Student: The target is a cytidyltransferase-like domain-containing protein from Nitrososphaerota: MVVVFTGGVFDIIHPGHIYTLSSAKNLGDVLVVTVATDKTVKKMKGHAPINDEAKRVELVAALRIVDLALLGSETDMLEVVERVRPDVIALGYDQKHDIDELTLGASSRGLHIKVVRFDTPMPGIKSSKIIKDTKAVEEF

The starting nanobody is: EVQLVESGGGLVQTGDSLRLSCAASGSISSIATMAWFRQAPGKQRELVARVSSGGLTRYADFAKVRFTISRDTAKQTVYLQMSSLRPEDTAVYYCAVTQPGSLYWGQGTQVTVSS

Here is the predicted structure of the unmutated complex.
Amino acid sequence: MVVVFTGGVFDIIHPGHIYTLSSAKNLGDVLVVTVATDKTVKKMKGHAPINDEAKRVELVAALRIVDLALLGSETDMLEVVERVRPDVIALGYDQKHDIDELTLGASSRGLHIKVVRFDTPMPGIKSSKIIKDTKAVEEF
Amino acid sequence: EVQLVESGGGLVQTGDSLRLSCAASGSISSIATMAWFRQAPGKQRELVARVSSGGLTRYADFAKVRFTISRDTAKQTVYLQMSSLRPEDTAVYYCAVTQPGSLYWGQGTQVTVSS
């Protein structure tokens, strides 16, 4: 069983999120998505998100490609990773995490995790990918 | 920590019904989601159904008509009522619980459906 872990704010879900989540799902069997807490978002952005953390978790969980959604930690990603124990961490193209630091940090906690970063949120054939995933979003 | 114990699996015939139970030891979050997954030999583990703390359910396409997930919050227990079982439903069924920062898996219960 390959567990894929990814995270984000997911305040207003858009096709870029669907592309990234679909790409993450393709790396394994079970996709677990962590959603940033309201406190974390306020600290990062200086204002509250439009949808509170409970709503954002609920919306992410409603996507067909997401197997499990959970609220993240106020501290760092490795705290949640340590508890979830995934096989793969998937990073979006715009996430600034250092792959080597994540890999070494996970290793220091006894975890052997592959870290993958996607090249772009929407490659040159974006329209066909967005159309393919639109059905999962339409049922909100 | 939370431990999950599944029960209710067994050997049944095509067309039979089974009810799986999964009880959580220790306190789970009031916003926890409880779920069932299954894994057939040589296949990937797949979501069967999940239920949020607010009662919102989601089913895999193969489960929508024949299976019903429910939970008893007071007992911290999730159920999977399976009806009209087919040989294709043969798998180990796993309970899962998500809560803030955490994911727990049960040990699994075998369901075998003979023709």
């Amino acid at each position: 069983m390959v567990v894929v872990f990814t995270g984000g704010v997911f305040d207003i879900i858009h096709p870029g999120h669907i592309y990234t989540l679909s790409s993450a799902k393709n790396l394994g069997d079970v996709l677990v998505v962590t959603v940033a807490t309201d406190k974390t978002v306020k600290k990062m952005k200086g204002h509250a998100p439009i949808n509170d953390e409970a709503k954002r978790v609920e919306l992410v969980a409603a996507l067909r490609i997401v197997d499990l959604a959970l609220l993240g930690s106020e501290t760092d990603m490795l705290e949640v990773v340590e508890r979830v124990r995934p096989d793969v961490i998937a990073l979006g193209y715009d996430q600034k995490h250092d792959i080597d630091e994540l890999t070494l940090g996970a290793s220091s906690r006894g975890l052997h995790i592959k870290v993958v970063r996607f090249d772009t949120p929407m490659p040159g054939i974006k329209s066909s990918k967005i159309i393919k995933d639109t059905k999962a979003v339409e049922e909100f | 920590e939370v431990q999950l114990v599944e029960s209710g699996g067994g050997l049944v015939q095509t067309g039979d019904s089974l009810r799986l139970s999964c009880a959580a030891s220790g306190s789970i979050s009031s916003i926890a989601t409880m779920a069932w997954f299954r894994q057939a030999p040589g296949k990937q583990r797949e979501l069967v159904a999940r239920v949020s703390s607010g009662g919102l359910t989601r089913y895999a396409d193969f489960a929508k008509v024949r299976f019903t997930i429910s939970r008893d919050t007071a007992k911290q227990t999730v159920y999977l009522q399976m009806s009209s079982l087919r040989p294709e439903d043969t798998a180990v069924y796993y309970c899962a619980v998500t809560q803030p920062g955490s994911l727990y898996w049960g040990q699994g219960t075998q369901v075998t459906v003979s023709s």

Tutor: Every structure and binding effect here comes from computation, not experiment.

Student: Numbering the nanobody sequentially, is it gain, loss or no change from R to S at position 58, S to H at 102 and L to W at 103?

Tutor: A predicted loss. Binder R58 hydrogen-bonds to the backbone of target L63 and R64, S102 grazes target L70 and R83, and L103 rests against target L68 and V84. The variant has no reliable pose, and no single mutation can be blamed.

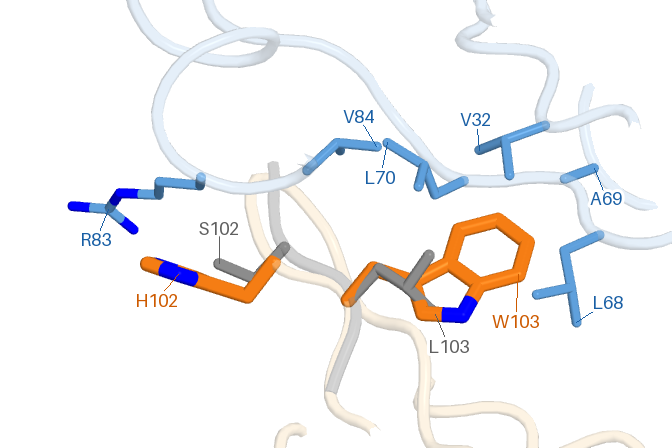
Positions 103 (L to W) and 102 (S to H) are overlaid on the earlier pose, old side chains gray, new ones orange, and target residues including L68, R83 and V84 blue. Here and below, any dashes link polar atoms that lie close in one sampled model; the discussion ignores those that don't recur across predictions.

Student: Would I regret ordering R to L at position 50, R to N at 58 and L to E at 103?

Tutor: Probably; predicted binding worsens. Leucine cannot replace R50's hydrogen bond to the backbone of target A61, and glutamate brings charge to a hydrophobic contact. Either might hurt, though the placement is uncertain.

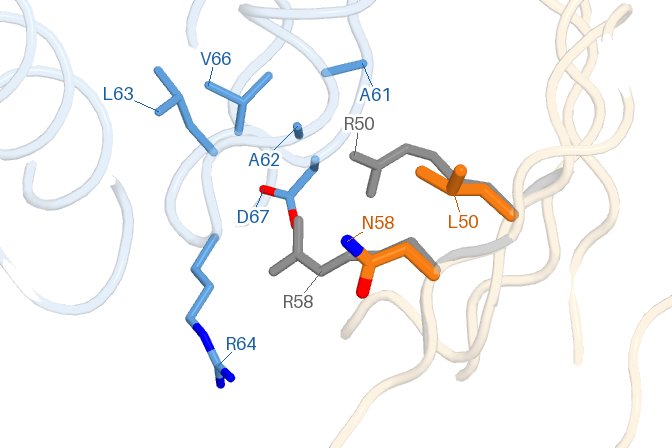
Positions 58 (R to N) and 50 (R to L) are overlaid on the earlier pose near target A61 and R64.

Student: What's the verdict on S to T at position 52?

Tutor: Indifferent: no real predicted change. T52 gains a hydrogen bond to target E58, and some packing appears elsewhere, but binder Q44 loses target D29 and binder D61 loses its salt bridge to target R64. These may cancel. The starting design stays.

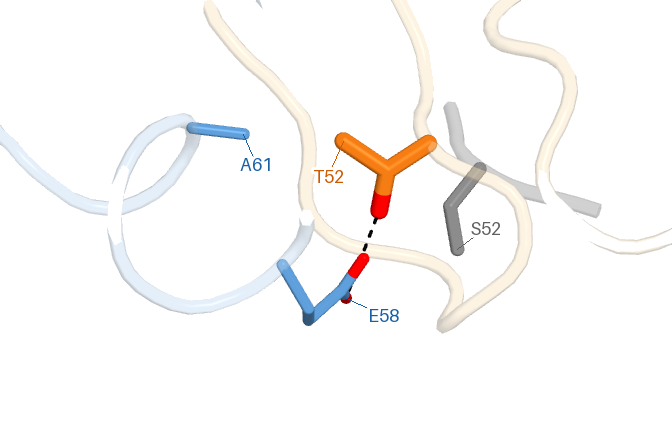
S to T at position 52 appears with target E58 and A61.

Student: Is binding lower or higher after P to R at position 100?

Tutor: Lower, by prediction. P100, in the CDR3 loop, lies against target L71. Flexible, charged arginine may lose both that hydrophobic fit and proline's stiffening of the loop.

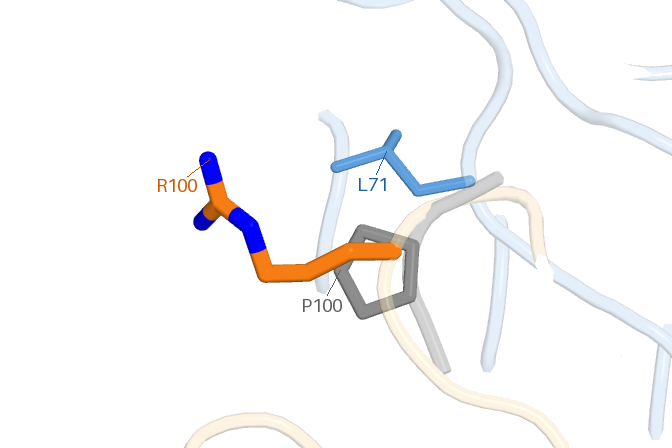
P to R at position 100 appears beside target L71.

Student: Do T to N at position 33, R to N at 58 and G to A at 101 strengthen or weaken the complex?

Tutor: They strengthen the modelled complex, making this the best design so far. N33 brushes target A69, N58 trades arginine's hydrogen bonds for slight contact with target A61 and A62, and A101 keeps glycine's backbone bond to target L71. Binder W105 also reaches target V30. These contacts don't clearly explain the gain.

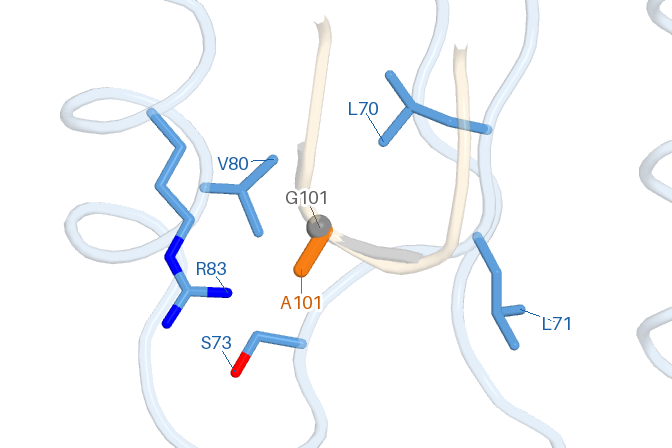
G to A at position 101 appears with target L70, L71 and V80.

Student: On that design, gain, loss or no change from R to V at position 50?

Tutor: A large predicted loss. R50 hydrogen-bonds to the backbone of target A61 and V66. Valine's side chain cannot, which suggests this spot needs a hydrogen-bond donor.

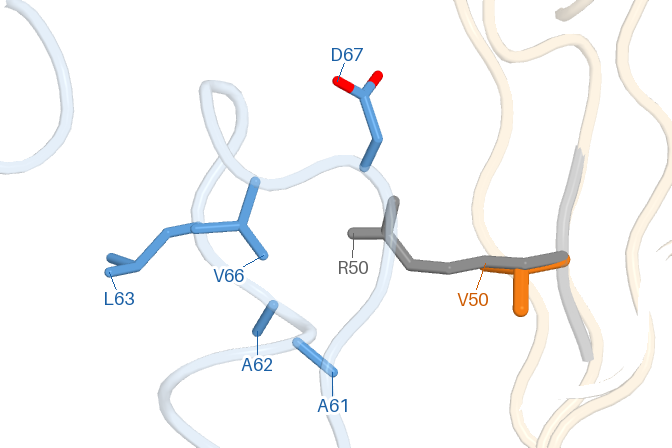
R to V at position 50 is overlaid on the earlier pose near target A61 and V66.

Student: Would I regret L to Y at position 56, T to F at 98 and L to P at 103?

Tutor: Probably; computed binding is far worse. L56 contacts target E58, T98 meets target L68 and L70, and L103 meets target L68 and V84. The aromatic rings may crowd the interface, or proline may distort the backbone.

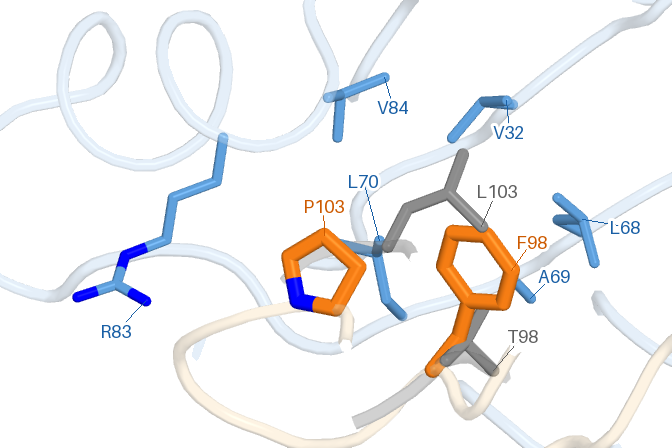
Positions 98 (T to F) and 103 (L to P) appear with target L68, L70 and V84.

Student: What's the verdict on T to R at position 98?

Tutor: Very unfavorable: much weaker predicted binding. T98 nestles against target L68 and L70 while hydrogen-bonding to the backbone of target A69. A long, charged side chain probably cannot fit against that hydrophobic strand.

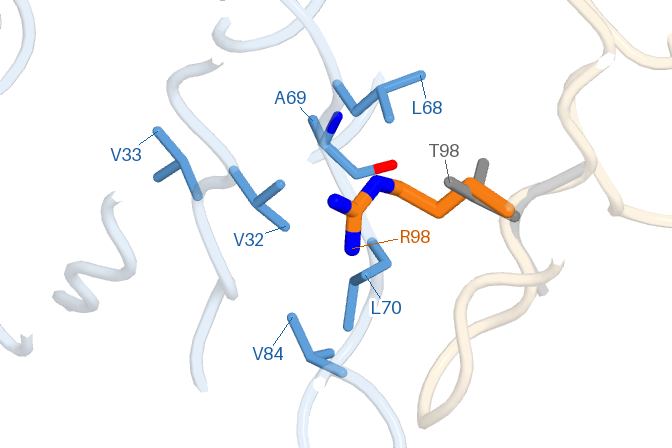
T to R at position 98 is overlaid on the earlier pose near target L68, A69 and L70.

Student: Is binding lower or higher after I to L at position 31?

Tutor: Higher in the prediction, so this becomes the best design so far. I31 has no consistent contact, and L31 only skims target L71. However, binder N33 and R50 gain hydrogen bonds to the target backbone at A69 and L63 respectively, so the benefit may be indirect.

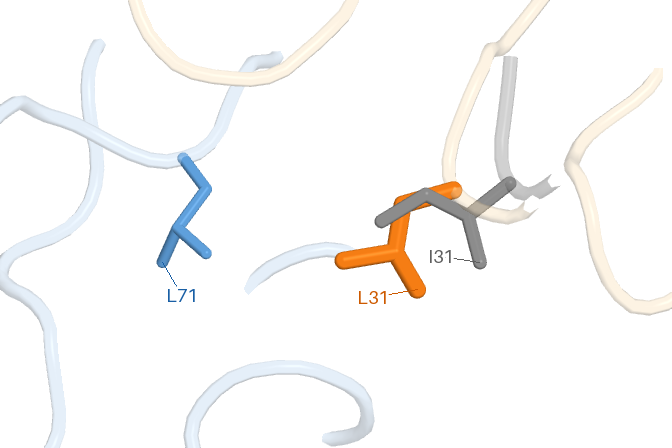
I to L at position 31 appears beside target L71.

Student: Does S to I at position 102 strengthen or weaken the complex?

Tutor: It greatly weakens the predicted complex. S102's faint contacts with target L70 and R83 hardly explain that. Perhaps a branched, nonpolar side chain suits neither the loop's shape nor the neighboring charge.

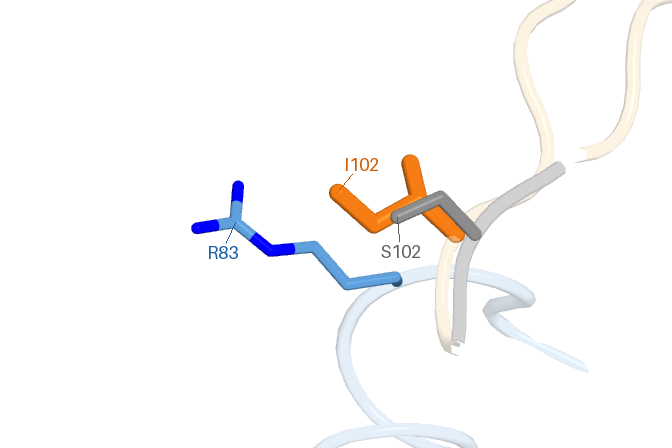
S to I at position 102 appears beside target R83.

Student: Gain, loss or no change from R to N at position 50, S to T at 52 and T to A at 98?

Tutor: A large predicted gain, and all three carry forward. N50 hydrogen-bonds to the target backbone at V66 and D67, replacing arginine's bonds at A61, L63 and V66. T52 keeps the bond serine by now makes to target E58, and adds packing against target E58, A61 and A62. A98 gives up the bond to target A69 but still meets both flanking leucines.

Elsewhere, binder S53 gains bonds to target E58 and N33 settles against target A61, while Q44 loses its bond to target D29 and L103 leaves target L68. Smaller residues at 50 and 98 may let the CDR2 loop sit closer, but no mutation earns the credit alone.

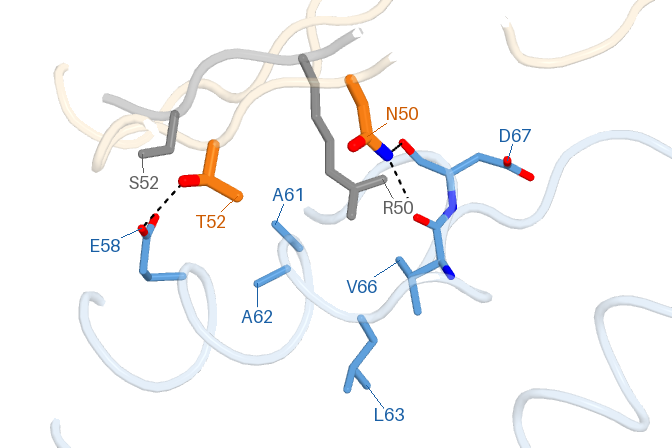
Positions 50 (R to N) and 52 (S to T) appear with target E58, A61, V66 and D67.

Student: Would I regret adding L to F at position 31, A to F at 101 and L to G at 103?

Tutor: Probably; expected binding falls sharply. L31 now touches target A54, A101 pairs backbones with target L71, and L103 covers target V84. Glycine removes that cover and the phenylalanines may be too bulky, though no dependable pose emerges.

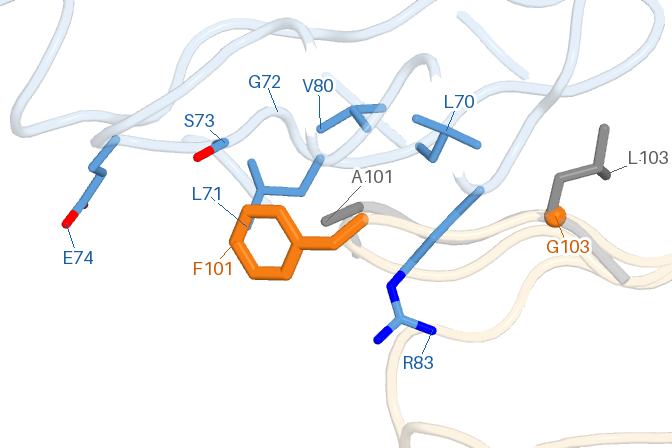
Positions 101 (A to F) and 103 (L to G) appear with target L70, L71 and R83.

Student: What's the verdict on A to Y at position 35?

Tutor: Unfavorable: far weaker predicted binding. Binder A35 sits directly against target L68, where a methyl group fits but a tyrosine ring probably cannot.

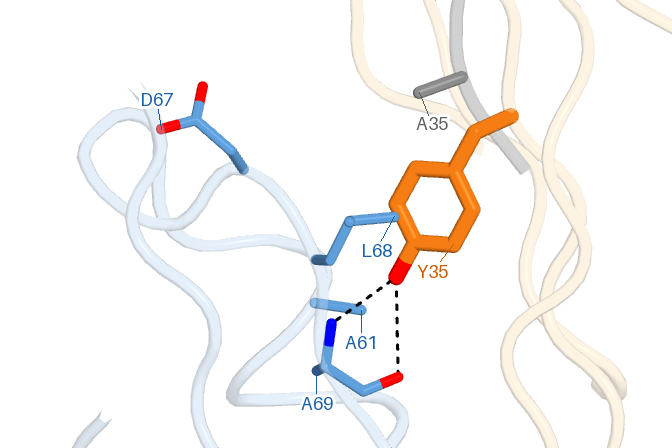
A to Y at position 35 appears with target D67, L68 and A69.

Student: Is binding lower or higher after N to F at position 33, A to E at 101 and S to W at 102?

Tutor: Much lower, as modelled. Phenylalanine cannot reproduce N33's hydrogen bond to the backbone of target A69. The other mutations add charge and bulk near target L70 and L71, so the cause is unresolved.

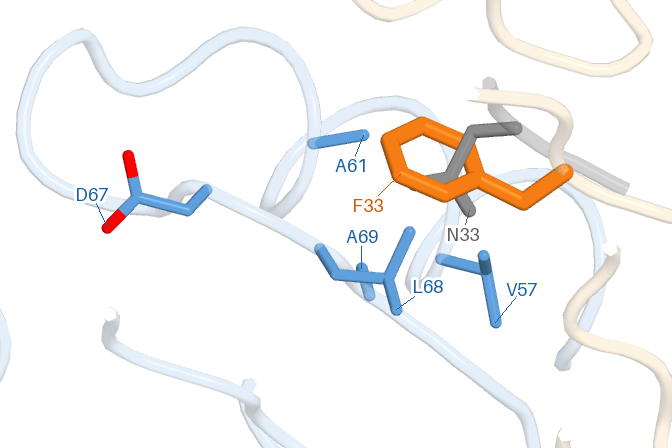
N to F at position 33 appears with target V57, A61 and A69.

Student: Do N to I at position 33, Q to Y at 99 and A to V at 101 strengthen or weaken the complex?

Tutor: They weaken the computed complex severely. Again N33's hydrogen-bonding amide disappears. Q99 only grazes target L70 and L71, but tyrosine there, or valine at 101, could disturb the backbone pairing with L71.

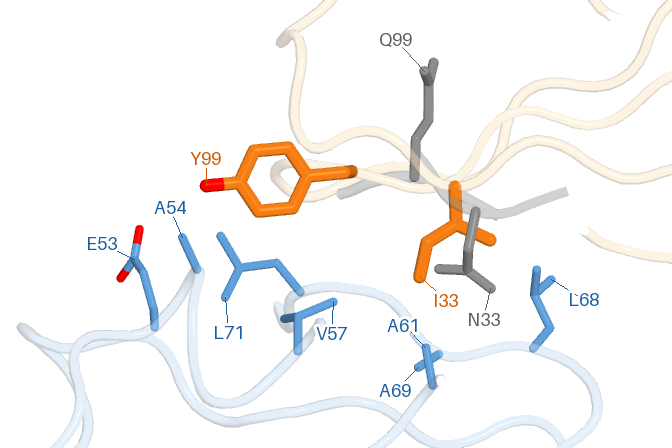
Positions 33 (N to I) and 99 (Q to Y) appear with target A61, A69 and L71.

Student: Gain, loss or no change from S to H at position 102 alone?

Tutor: Essentially no predicted change. Histidine turns serine's glancing contact with target R83 into packing and a hydrogen bond, while binder W105 loses target V30. So a larger residue can fit here, perhaps if polar. Serine stays.

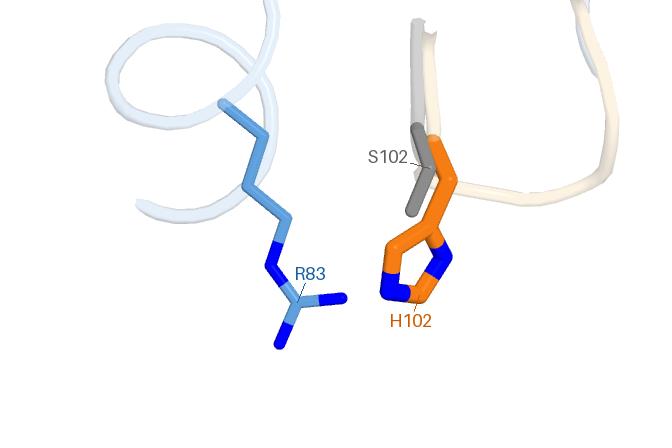
S to H at position 102 appears beside target R83.

Student: Would I regret A to D at position 35, S to P at 53 and L to F at 56?

Tutor: Probably; predicted binding is far worse. Aspartate puts charge against target L68, proline cannot donate S53's hydrogen bonds to target E58, and phenylalanine adds bulk where L56 meets target A62. Any could contribute.

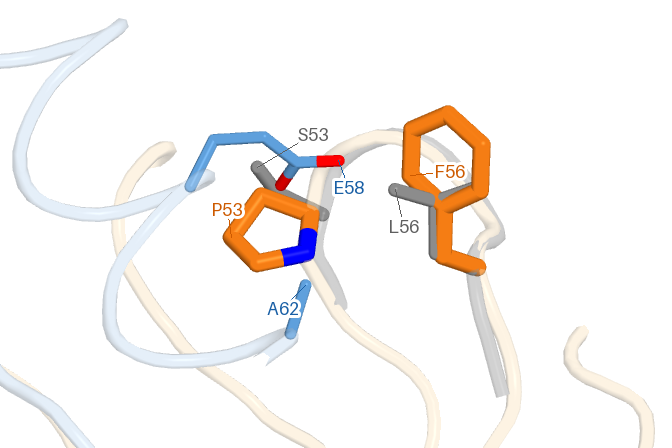
Positions 56 (L to F) and 53 (S to P) are overlaid on the earlier pose near target E58 and A62.

Student: Which design comes out best overall?

Tutor: The one carrying L31, N33, N50, T52, N58, A98 and A101, predicted to bind far better than the start: EVQLVESGGGLVQTGDSLRLSCAASGSISSLANMAWFRQAPGKQRELVANVTSGGLTNYADFAKVRFTISRDTAKQTVYLQMSSLRPEDTAVYYCAVAQPASLYWGQGTQVTVSS

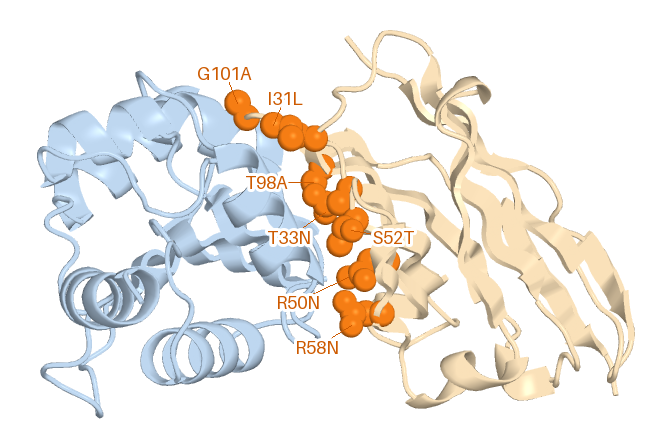
The final complex shows the target pale blue, the binder pale orange and the mutated side chains as orange spheres.

Student: So what does this target want from a binder?

Tutor: The predictions favor a close hydrophobic fit along the target strand from L68 to L71, using small side chains at binder positions 35 and 98, alongside F37 and P100. Binder L103 covers target V84, and W105 covers target M1 and V30.

They also favor hydrogen bonds to the target's backbone: N33 to A69, N50 to V66 and D67, and A101's backbone to L71. Small polar residues, binder T52 and S53, suit target E58.

Avoid tyrosine at 35, arginine at 98 or 100, valine at 50 and isoleucine at 102, each of which weakens predicted binding by itself. Nonpolar residues at 33, anything larger than alanine at 101 and replacements for L103 also look risky, though that evidence comes only from combined mutations.